The target is DCN1 (defective in cullin neddylation protein 1) from Yarrowia lipolytica. Its site combines helices and loops, with hydrophobic side chains among acidic and polar ones.

Target sequence: MVRSDWRAQEIRRVMTFTGSKEKTARDALEKFDWNVEVAIDHILNTPQVDLSGASKVFDKYRNADSDEIDLDGTIQYITDLGLSLEEPTVLAVAMTAGSPSVGTFTRKPFVEGWAAIGGDTLPAQQKLCRSFAESMTSLNADFQKIYKFTYGFLLQEGQRVLPQETAVDYWRLLLTGKYEHLDKWLSFVTEKYKRNISRDAWNMLYEFMLFQAKDPSLESYDEDGAWPSVIDEYVEFLKE

The binder is an antibody Fv, starting from: VH: QVQLQQSGPRLVRPSQTLSLTCAISGDSVSSNSAAWSWIRQSPSRGLEWLGRTYYRSKWYNDYAVSVKSRITVNPDTSRNQFTLQLNSVTPEDTALYYCARGYMRLFGGTYFDYWGQGTLVTVSS VL: QSALTQPASVSGSPGQSITISCTGTSSDVGGYNYVSWYQQHPDKAPKVLLYEVSNRPSGVSSRFSGSKSGNTASLTISGLQAEDQADYHCSSYTSSSTYVFGGGTKLTVL

Predicted complex (target, then binder):
């Protein structure tokens, strides 16, 4: 070569300063019009996430024809994670891996979701699942994220609200042993409310459970406050 | 209360197609919590799972290896039912046919919690 | 086809405990925790007793219990009663997204 390409020199400068691989350095330079300072700043302020490990796990369970993890692959995967198929921790896995619906994983959300939290191997994912299970033992902020995720996860195409039967079933799954008054809530929904469940009603039950935990007698409950009408009706049902 | 009501012919000639229908009340054929199966029973083979249909963002089918080349299980959302078609039947297909709901709350181990009344189908010339 | 192996018959007297075995392979009973058990009285459809090896649905007596070791699952009926006389079937999920049943066990209560 008669002389070095100036772009190769700039790539090496970026690699040397940041510790990045050549592809990472080149991609940043191309994105920022070969401005070395801007490319370096971008790399240093953007976490480097290696997707190859989680991609290998996905490859083990995918249907070769569709490049998706279908129901059979999901059952095998959840079993290999050391989880029972009926334990609520499975919903934490679905949230982490961006599952679009029960029994399905697609590549991009699965790989990116696991890689983002260090789930680069099946054993690492197994360890993370034990942490998920621990976080789901009580009503806390991490469990609330999984609880809120579940509504959209269960909603079928074309539905605007969750069928009451489905909501009742998954309230039992998620909240048994975690909400003292679960049976009262379910009785209210099935005997008095008798409507399908909106996302707001689903989400606000969790807020109410947190409120009730701090004020078991509901002395500070404000019927004129920001609670949705379904919660006002439930509080009235509790006083009967 | 979930109930499964079966219908279809009880006598089918060899080489013809066996067609059975299972009407569902108290649940939806597109339920996220269910898979809908056909199971048959004969003295020589006992209970034999044949196949299923279920909805998870799209429709899926799974079939037993022994009948995979001859079986189709289809949902009918407008009538809230599902059907069995078994092509090219032989006397070996004579059995008591059941439809059943498989419970699938999450990815759970399916068990068959509701069964149809059974239809005895005879394959004979 | 990986038929599950059950004894053809078992017998016991009232008050005894009996156990029915269900043996498969690493591709079904050994590979998954999705074994279920069904009781079937004459001229009736099967009724589920256990799922996921050992879980009882609501309304099933605690006299029915289940376990698994390796490729063999077991149904135990304690405190045997006359109404327990029936056929018992095991089933398992398989690696091919299918289900298989055992050949069935006729329980006679003496």
């Amino acid at each position: 070569m008669v002389r070095s390409d100036w772009r190769a020199q700039e790539i090496r400068r970026v690699m040397t300063f940041t510790g990045s691989k050549e592809k990472t350095a080149r991609d940043a330079l191309e994105k920022f019009d070969w401005n070395v300072e801007v490319a370096i700043d971008h790399i240093l302020n953007t976490p480097q996430v290696d997707l190859s490990g989680a991609s290998k796990v996905f490859d083990k369970y995918r249907n070769a024809d569709s490049d998706e993890i279908d129901l059979d692959g999901t059952i095998q995967y959840i079993t290999d994670l050391g989880l029972s198929l009926e334990e609520p921790t499975v919903l934490a896995v679905a949230m982490t891996a961006g599952s679009p619906s029960v029994g399905t994983f697609t590549r991009k959300p699965f790989v990116e979701g696991w890689a983002a939290i260090g789930g680069d191997t099946l054993p690492a994912q197994q360890k993370l699942c034990r942490s998920f299970a621990e976080s789901m033992t009580s009503l806390n902020a991490d469990f609330q994220k999984i609880y809120k995720f579940t509504y959209g996860f269960l909603l079928q195409e074309g539905q605007r609200v969750l069928p009451q039967e489905t909501a009742v079933d998954y309230w039992r799954l998620l909240l048994t042993g975690k909400y003292e008054h679960l049976d009262k809530w379910l009785s209210f929904v099935t005997e008095k409310y008798k409507r399908n469940i909106s996302r707001d009603a689903w989400n606000m039950l969790y807020e109410f459970m947190l409120f009730q935990a701090k004020d078991p007698s509901l002395e500070s409950y404000d019927e004129d406050g920001a609670w949705p009408s379904v919660i006002d009706e439930y509080v009235e049902f509790l006083k009967e | 209360q979930v109930q499964l009501q079966q219908s279809g012919p009880r006598l089918v000639r060899p080489s013809q197609t066996l067609s059975l229908t299972c009407a569902i009340s108290g649940d939806s054929v597109s339920s996220n919590s269910a898979a809908w199966s056909w199971i048959r029973q004969s003295p020589s083979r006992g209970l034999e799972w044949l196949g299923r249909t279920y909805y998870r963002s799209k429709w899926y089918n799974d079939y037993a290896v022994s009948v995979k080349s001859r079986i189709t299980v289809n949902p009918d959302t407008s009538r809230n039912q599902f059907t069995l078609q078994l092509n090219s039947v032989t006397p070996e297909d004579t059995a008591l046919y059941y439809c059943a709901r498989g419970y699938m709350r999450l990815f759970g181990g399916t068990y068959f919690d509701y069964w149809g009344q059974g239809t005895l189908v005879t394959v004979s010339s | 086809q990986s038929a599950l192996t059950q004894p053809a018959s078992v017998s016991g007297s009232p008050g005894q405990s009996i156990t029915i075995s269900c043996t498969g392979t690493s591709s079904d009973v050994g590979g998954y925790n999705y074994v279920s058990w069904y009781q079937q009285h004459p001229d009736k459809a099967p009724k589920v007793l256990l799922y996921e090896v050992s879980n009882r649905p609501s309304g099933v007596s605690s006299r029915f219990s289940g376990s698994k070791s390796g490729n063999t699952a077991s149904l135990t009926i304690s405190g045997l009663q006359a109404e327990d006389q029936a056929d018992y079937h095991c089933s398992s999920y398989t690696s091919s997204s299918t289900y298989v049943f055992g050949g069935g066990t006729k329980l006679t209560v003496l």

Binder residues are marked HC or LC for the heavy or light chain, numbered sequentially along each; unmarked residues are the target's. All structures and binding changes come from a computational model, not from measurement. Each variant is compared with the reference, the best design so far.

If HC Ser31 to Thr, HC Phe107 to Gln and LC Tyr34 to Lys are made, does binding suffer? No, it is predicted to hold steady, and the reference stays. HC Gln107 leaves the patch around Ile78 and Val90 for Ile75 and Leu85, and LC Lys34 loses a hydrogen bond to Thr79. The pose shifts, and new bonds, including HC Thr31 to Gln156, may compensate.

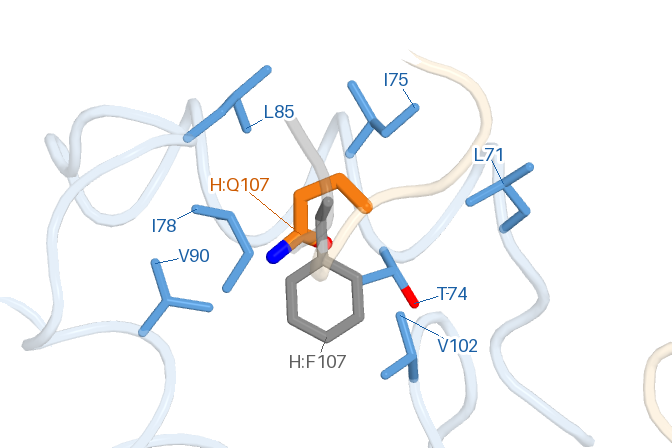
HC Phe107 to Gln near Ile75, Ile78, Leu85 and Val90, with the old side chain gray, the new one orange and target residues blue. Here and below, any dashes link polar atoms that lie close in one sampled model; the text follows the consensus of the predictions, so the two can differ.

After HC Tyr103 to Pro, HC Arg105 to Ile, HC Leu106 to Ala and HC Thr110 to Ile, does the antibody bind more or less avidly? Far more avidly, the model suggests, and this becomes the reference. These CDR-H3 swaps give up polar bonds to Glu86 and Asp169 and the leucine's packing. HC Ile105 lies against Asp169 and Tyr170, the HC Ala106 backbone bonds to Tyr170, and HC Ile110 newly reaches Ile75 and Leu85. That added hydrophobic contact may help, but no swap is isolated.

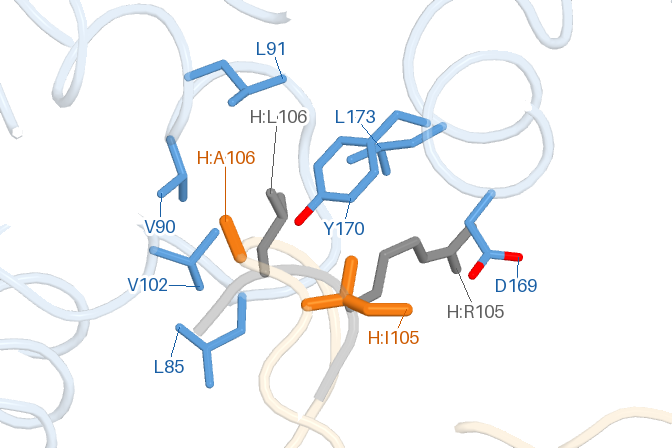
HC Leu106 to Ala and HC Arg105 to Ile, with Val90, Asp169 and Tyr170.

Could you say whether HC Ala106 to Thr with HC Ile110 to Lys is favourable? No, it is predicted to be highly unfavourable. The model cannot place the antibody reliably, leaving no new contacts to read. Putting a charge where isoleucine covers Ile75 and Leu85 is one plausible cost, though the threonine may also contribute.

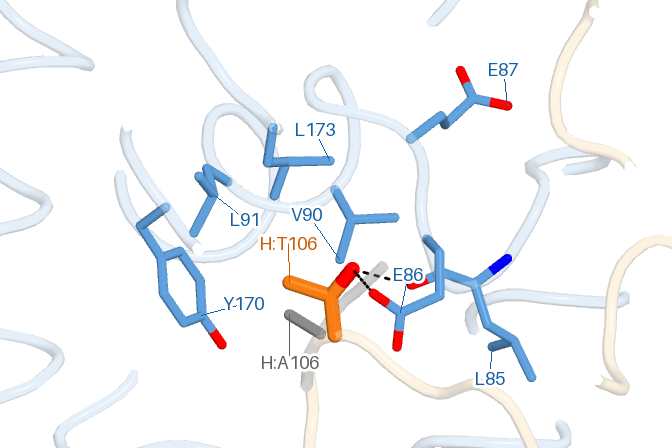
HC Ala106 to Thr, with Leu85, Glu86 and Tyr170.

Does the variant with HC Ala106 to Thr, HC Phe107 to Met and LC Asn55 to Lys enhance binding? No, it reduces predicted binding. HC Thr106 adds a hydrogen bond to the Leu85 backbone, HC Met107 reaches Thr74, Ile78 and Phe105, and LC Lys55 bonds to Ser84. The backbone bond from HC 107 to Leu85 disappears, but the contacts do not clearly explain the decline.

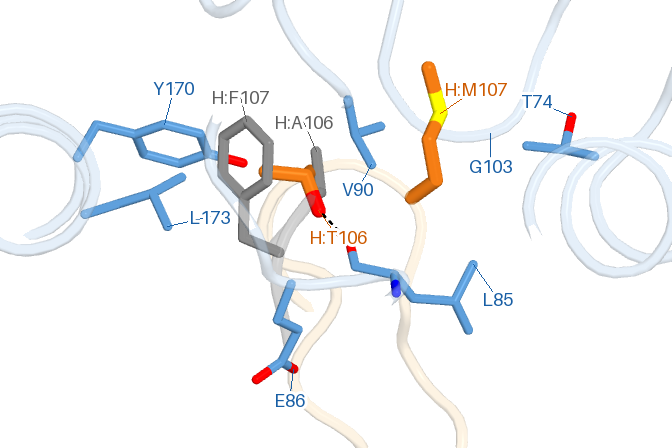
HC Phe107 to Met and HC Ala106 to Thr near Thr74, Leu85 and Val90, with the old binder overlaid on the new pose.

Suppose HC Phe107 to Met is present alone. Does the antibody become a poorer binder? No, a better one by prediction, and the swap joins the reference. Phenylalanine rests on Leu85 and Val90; methionine keeps the backbone bond to Leu85 while touching Thr74, Ile78, Val90 and Phe105. Its flexible chain probably fits this hydrophobic patch more readily. Elsewhere, HC Lys58 gains a salt bridge with Glu68.

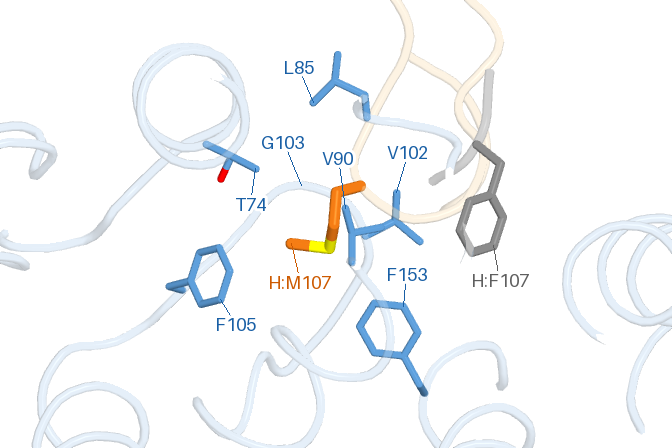
HC Phe107 to Met near Thr74, Val90 and Phe105, with the old binder overlaid on the new pose.

If HC Ala106 to Thr is now made by itself, does binding suffer? Yes, predicted binding suffers badly. Threonine bonds to the Leu85 backbone and touches Leu173, but loses alanine's Glu86 contact and backbone bond to Tyr170. HC Tyr55 also lets go of Glu157, and HC Arg56 of Thr104. Perhaps this version of the loop cannot house a branched side chain without disturbing other contacts.

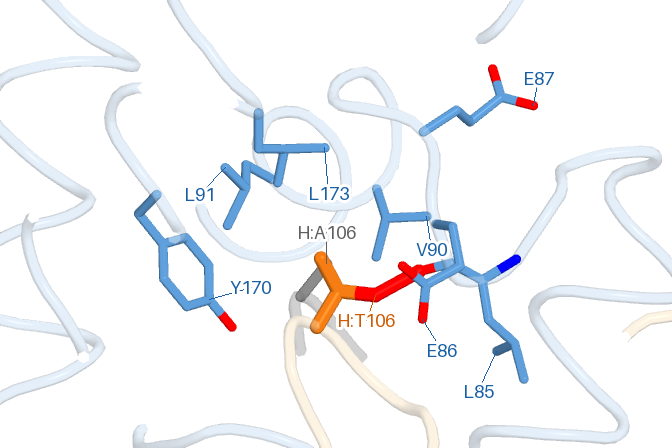
HC Ala106 to Thr, with Leu85, Tyr170 and Leu173.

After HC Ala106 to Phe, HC Met107 to Lys and LC Gly31 to Arg, does the antibody bind more or less avidly? Less avidly, in the model. HC Phe106 covers Val90, Leu91 and Leu173, while HC Lys107 and LC Arg31 form salt bridges with Asp169 and Asp80, respectively. These gains may not repay the loss of methionine's packing against Ile78 and Phe105.

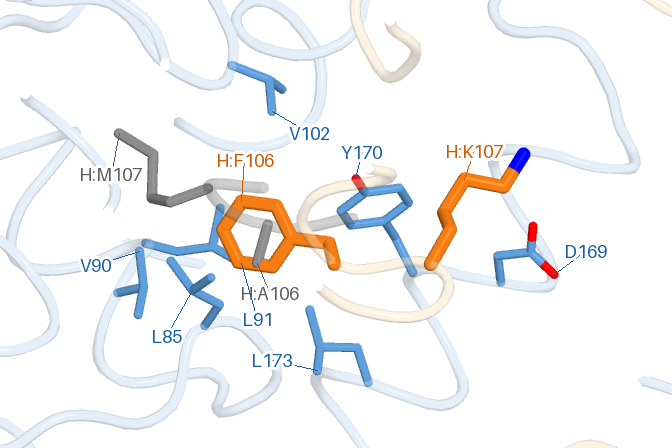
HC Ala106 to Phe and HC Met107 to Lys, with Val90, Leu91 and Asp169.

Would you call HC Ala106 to Met, HC Met107 to Arg and LC Gly31 to Arg a favourable combination? No, computed binding falls sharply. HC Met106 lies against Val90 and Leu91, and LC Arg31 again pairs with Asp80. HC Arg107 turns to Asp169, abandoning the patch around Ile78, which probably offers a charged group little.

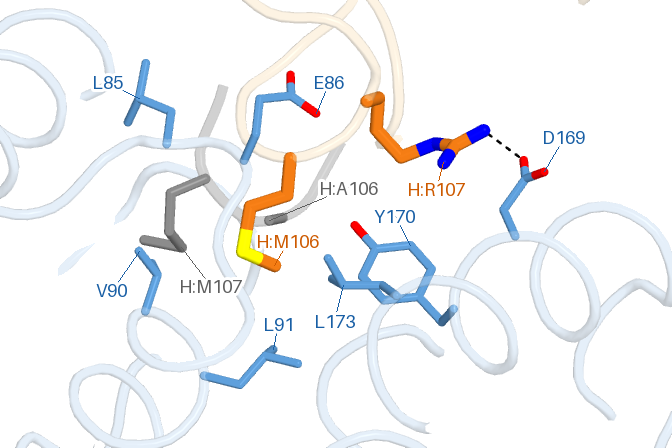
HC Met107 to Arg and HC Ala106 to Met near Val90, Asp169 and Tyr170, with the old binder overlaid on the new pose.

Does the variant with HC Ser31 to Tyr, HC Arg56 to Leu and LC Ser95 to Asn enhance binding? No, it is expected to reduce it. HC Tyr31 gains a hydrogen bond to Asp169, and LC 95 remains peripheral. HC Leu56 still touches Val102 but cannot reproduce arginine's hydrogen bond to its backbone, and loses Ser101 and Thr104, a plausible source of the drop.

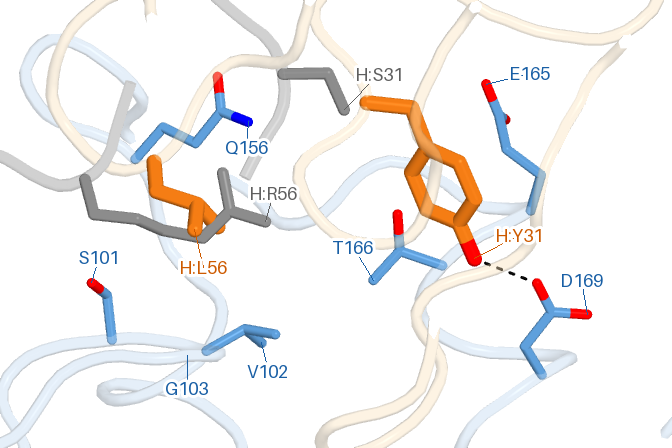
HC Arg56 to Leu and HC Ser31 to Tyr, with Val102, Thr166 and Asp169.

Suppose HC Gly102 to Leu, HC Pro103 to Gly, HC Ala106 to Thr and LC Gly31 to Arg are present. Is this a poorer binder? No, a better one as modelled, and all four swaps enter the reference. HC Thr106 bonds to the Leu85 backbone and meets Val90 and Leu91 while keeping its own backbone bond to Tyr170. The other three make little or no contact, and HC Ser31 and HC Asn32 gain bonds to Gln156. Replacing rigid proline with glycine may let the loop accommodate threonine, though the credit cannot be separated.

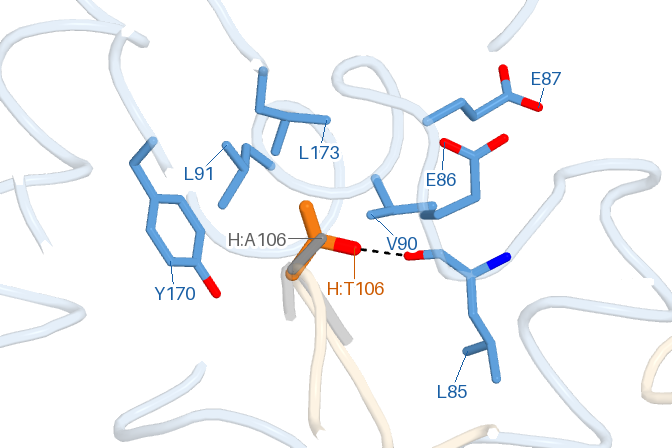
HC Ala106 to Thr, with Leu85, Val90, Leu91 and Tyr170.

If HC Asp62 to Lys, HC Lys68 to Glu and LC Ser36 to His are made, does binding suffer? Yes, slightly, by prediction. HC Lys62 removes a like charge near Asp72 but only grazes it, and the other two positions make no lasting contact. Lost packing, including HC Arg52 on Leu71 and HC Arg56 on Val102, may outweigh that relief.

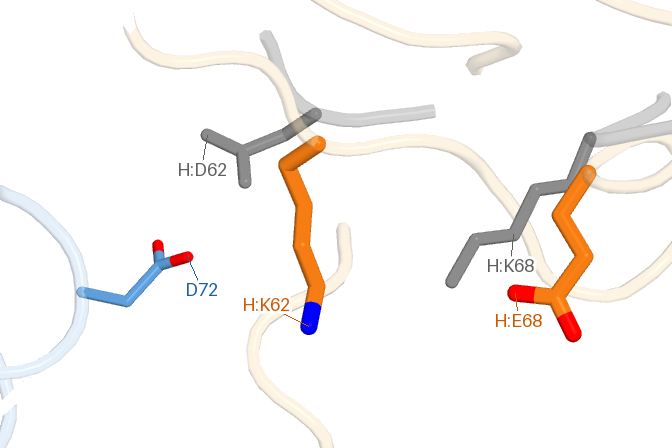
HC Asp62 to Lys and HC Lys68 to Glu, with Asp72.

After HC Met104 to Leu, does the antibody bind more or less avidly? Apparently neither; predicted binding is about the same, so methionine stays. Leucine gives up Leu71 and Val102 and merely brushes Asp169 and Tyr170. Neighbouring HC Ile105 picks up Leu71 and Leu85, perhaps covering the loss.

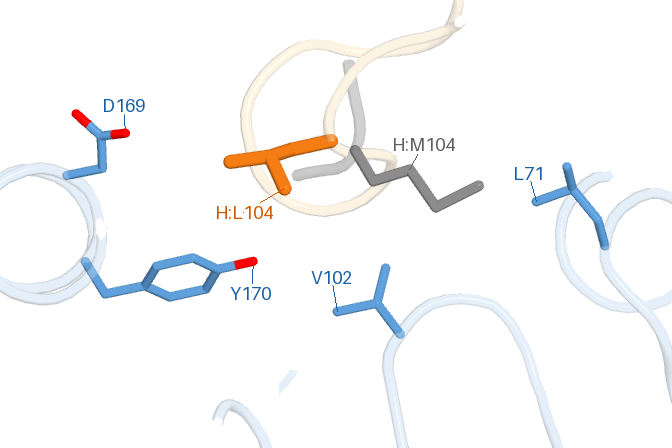
HC Met104 to Leu, with Leu71, Val102, Asp169 and Tyr170.

Could you say whether HC Ser33 to Tyr, HC Gly103 to Lys and LC Glu52 to Gln are favourable together? They are predicted to be roughly neutral, and are not kept. HC Tyr33 trades Val102 for hydrogen bonds to Gln156 and Thr166, HC Lys103 pairs with Asp169, and LC Gln52 replaces a like charge near Glu86 with a bond to its backbone. Bonds lost by HC Ser31 and HC Asn32 may cancel these gains.

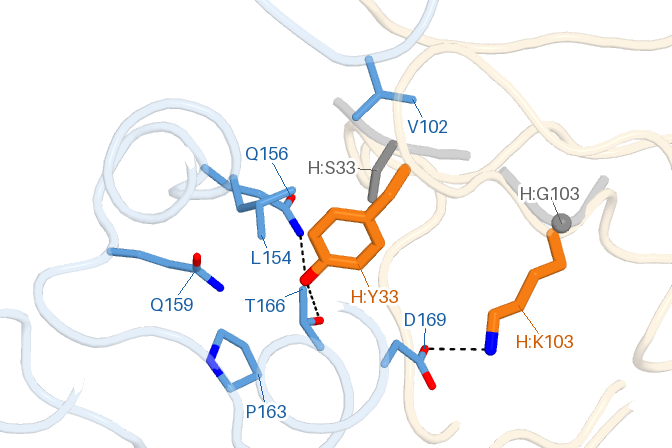
HC Ser33 to Tyr and HC Gly103 to Lys, with Gln156, Thr166 and Asp169.

Does the variant with just HC Ser33 to Tyr and HC Gly103 to Lys enhance binding? No, modelled binding is essentially unaltered. The tyrosine bonds to Gln159 and the Leu154 backbone, and the lysine bridges Glu165 and Asp169, but HC Ser31 and HC Asn32 again lose bonds. The matching outcome suggests that the charge at LC 52 matters little here.

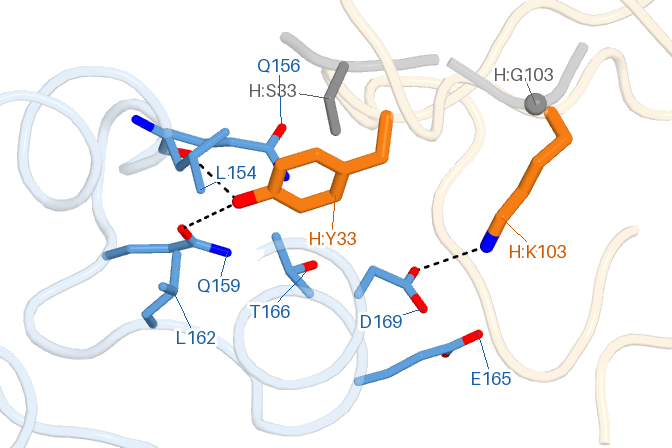
HC Ser33 to Tyr and HC Gly103 to Lys, with Leu154, Gln159, Glu165 and Asp169.

The best design overall carries HC Leu102, HC Gly103, HC Ile105, HC Thr106, HC Met107, HC Ile110 and LC Arg31. It is predicted to bind far better than the start, with a confidently modelled interface.

Its sequence: VH: QVQLQQSGPRLVRPSQTLSLTCAISGDSVSSNSAAWSWIRQSPSRGLEWLGRTYYRSKWYNDYAVSVKSRITVNPDTSRNQFTLQLNSVTPEDTALYYCARLGMITMGGIYFDYWGQGTLVTVSS VL: QSALTQPASVSGSPGQSITISCTGTSSDVGRYNYVSWYQQHPDKAPKVLLYEVSNRPSGVSSRFSGSKSGNTASLTISGLQAEDQADYHCSSYTSSSTYVFGGGTKLTVL

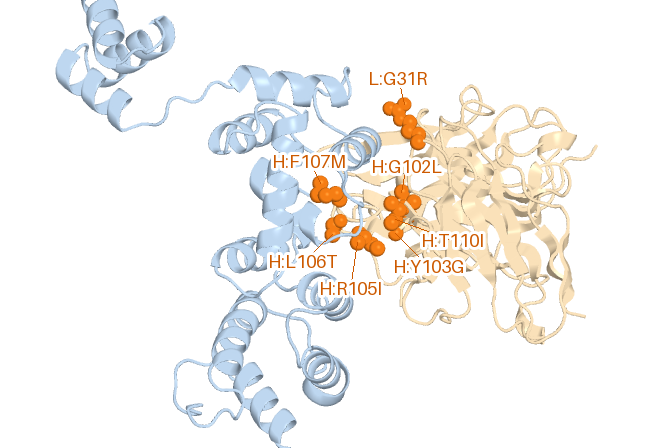
The whole final complex, with the target pale blue, the binder pale orange and side chains that differ from the start as orange spheres.

The predictions favour a largely hydrophobic CDR-H3. The clearest preference is methionine at HC 107, among Ile78, Val90, Phe105 and Phe153. Around it, HC Ile110 covers Leu85, HC Ile105 rests on Glu86, and HC 104 accepts methionine or leucine. HC 106 does best with a small residue whose backbone bonds to Tyr170: alanine, or threonine when accompanied by the swaps at HC 102, HC 103 and LC 31.

They also favour keeping the surrounding hydrogen bonds: HC Arg56 to Val102, HC Ser31 and HC Asn32 to Gln156, LC Tyr34 to Thr79 and LC Tyr93 to Asp72. Positive charges at HC 107 or HC 110, and phenylalanine or methionine at HC 106, appear only in losing combinations and are best avoided. Although the site is acidic, extra salt bridges bring no predicted gain when existing packing or hydrogen bonds are lost along the way.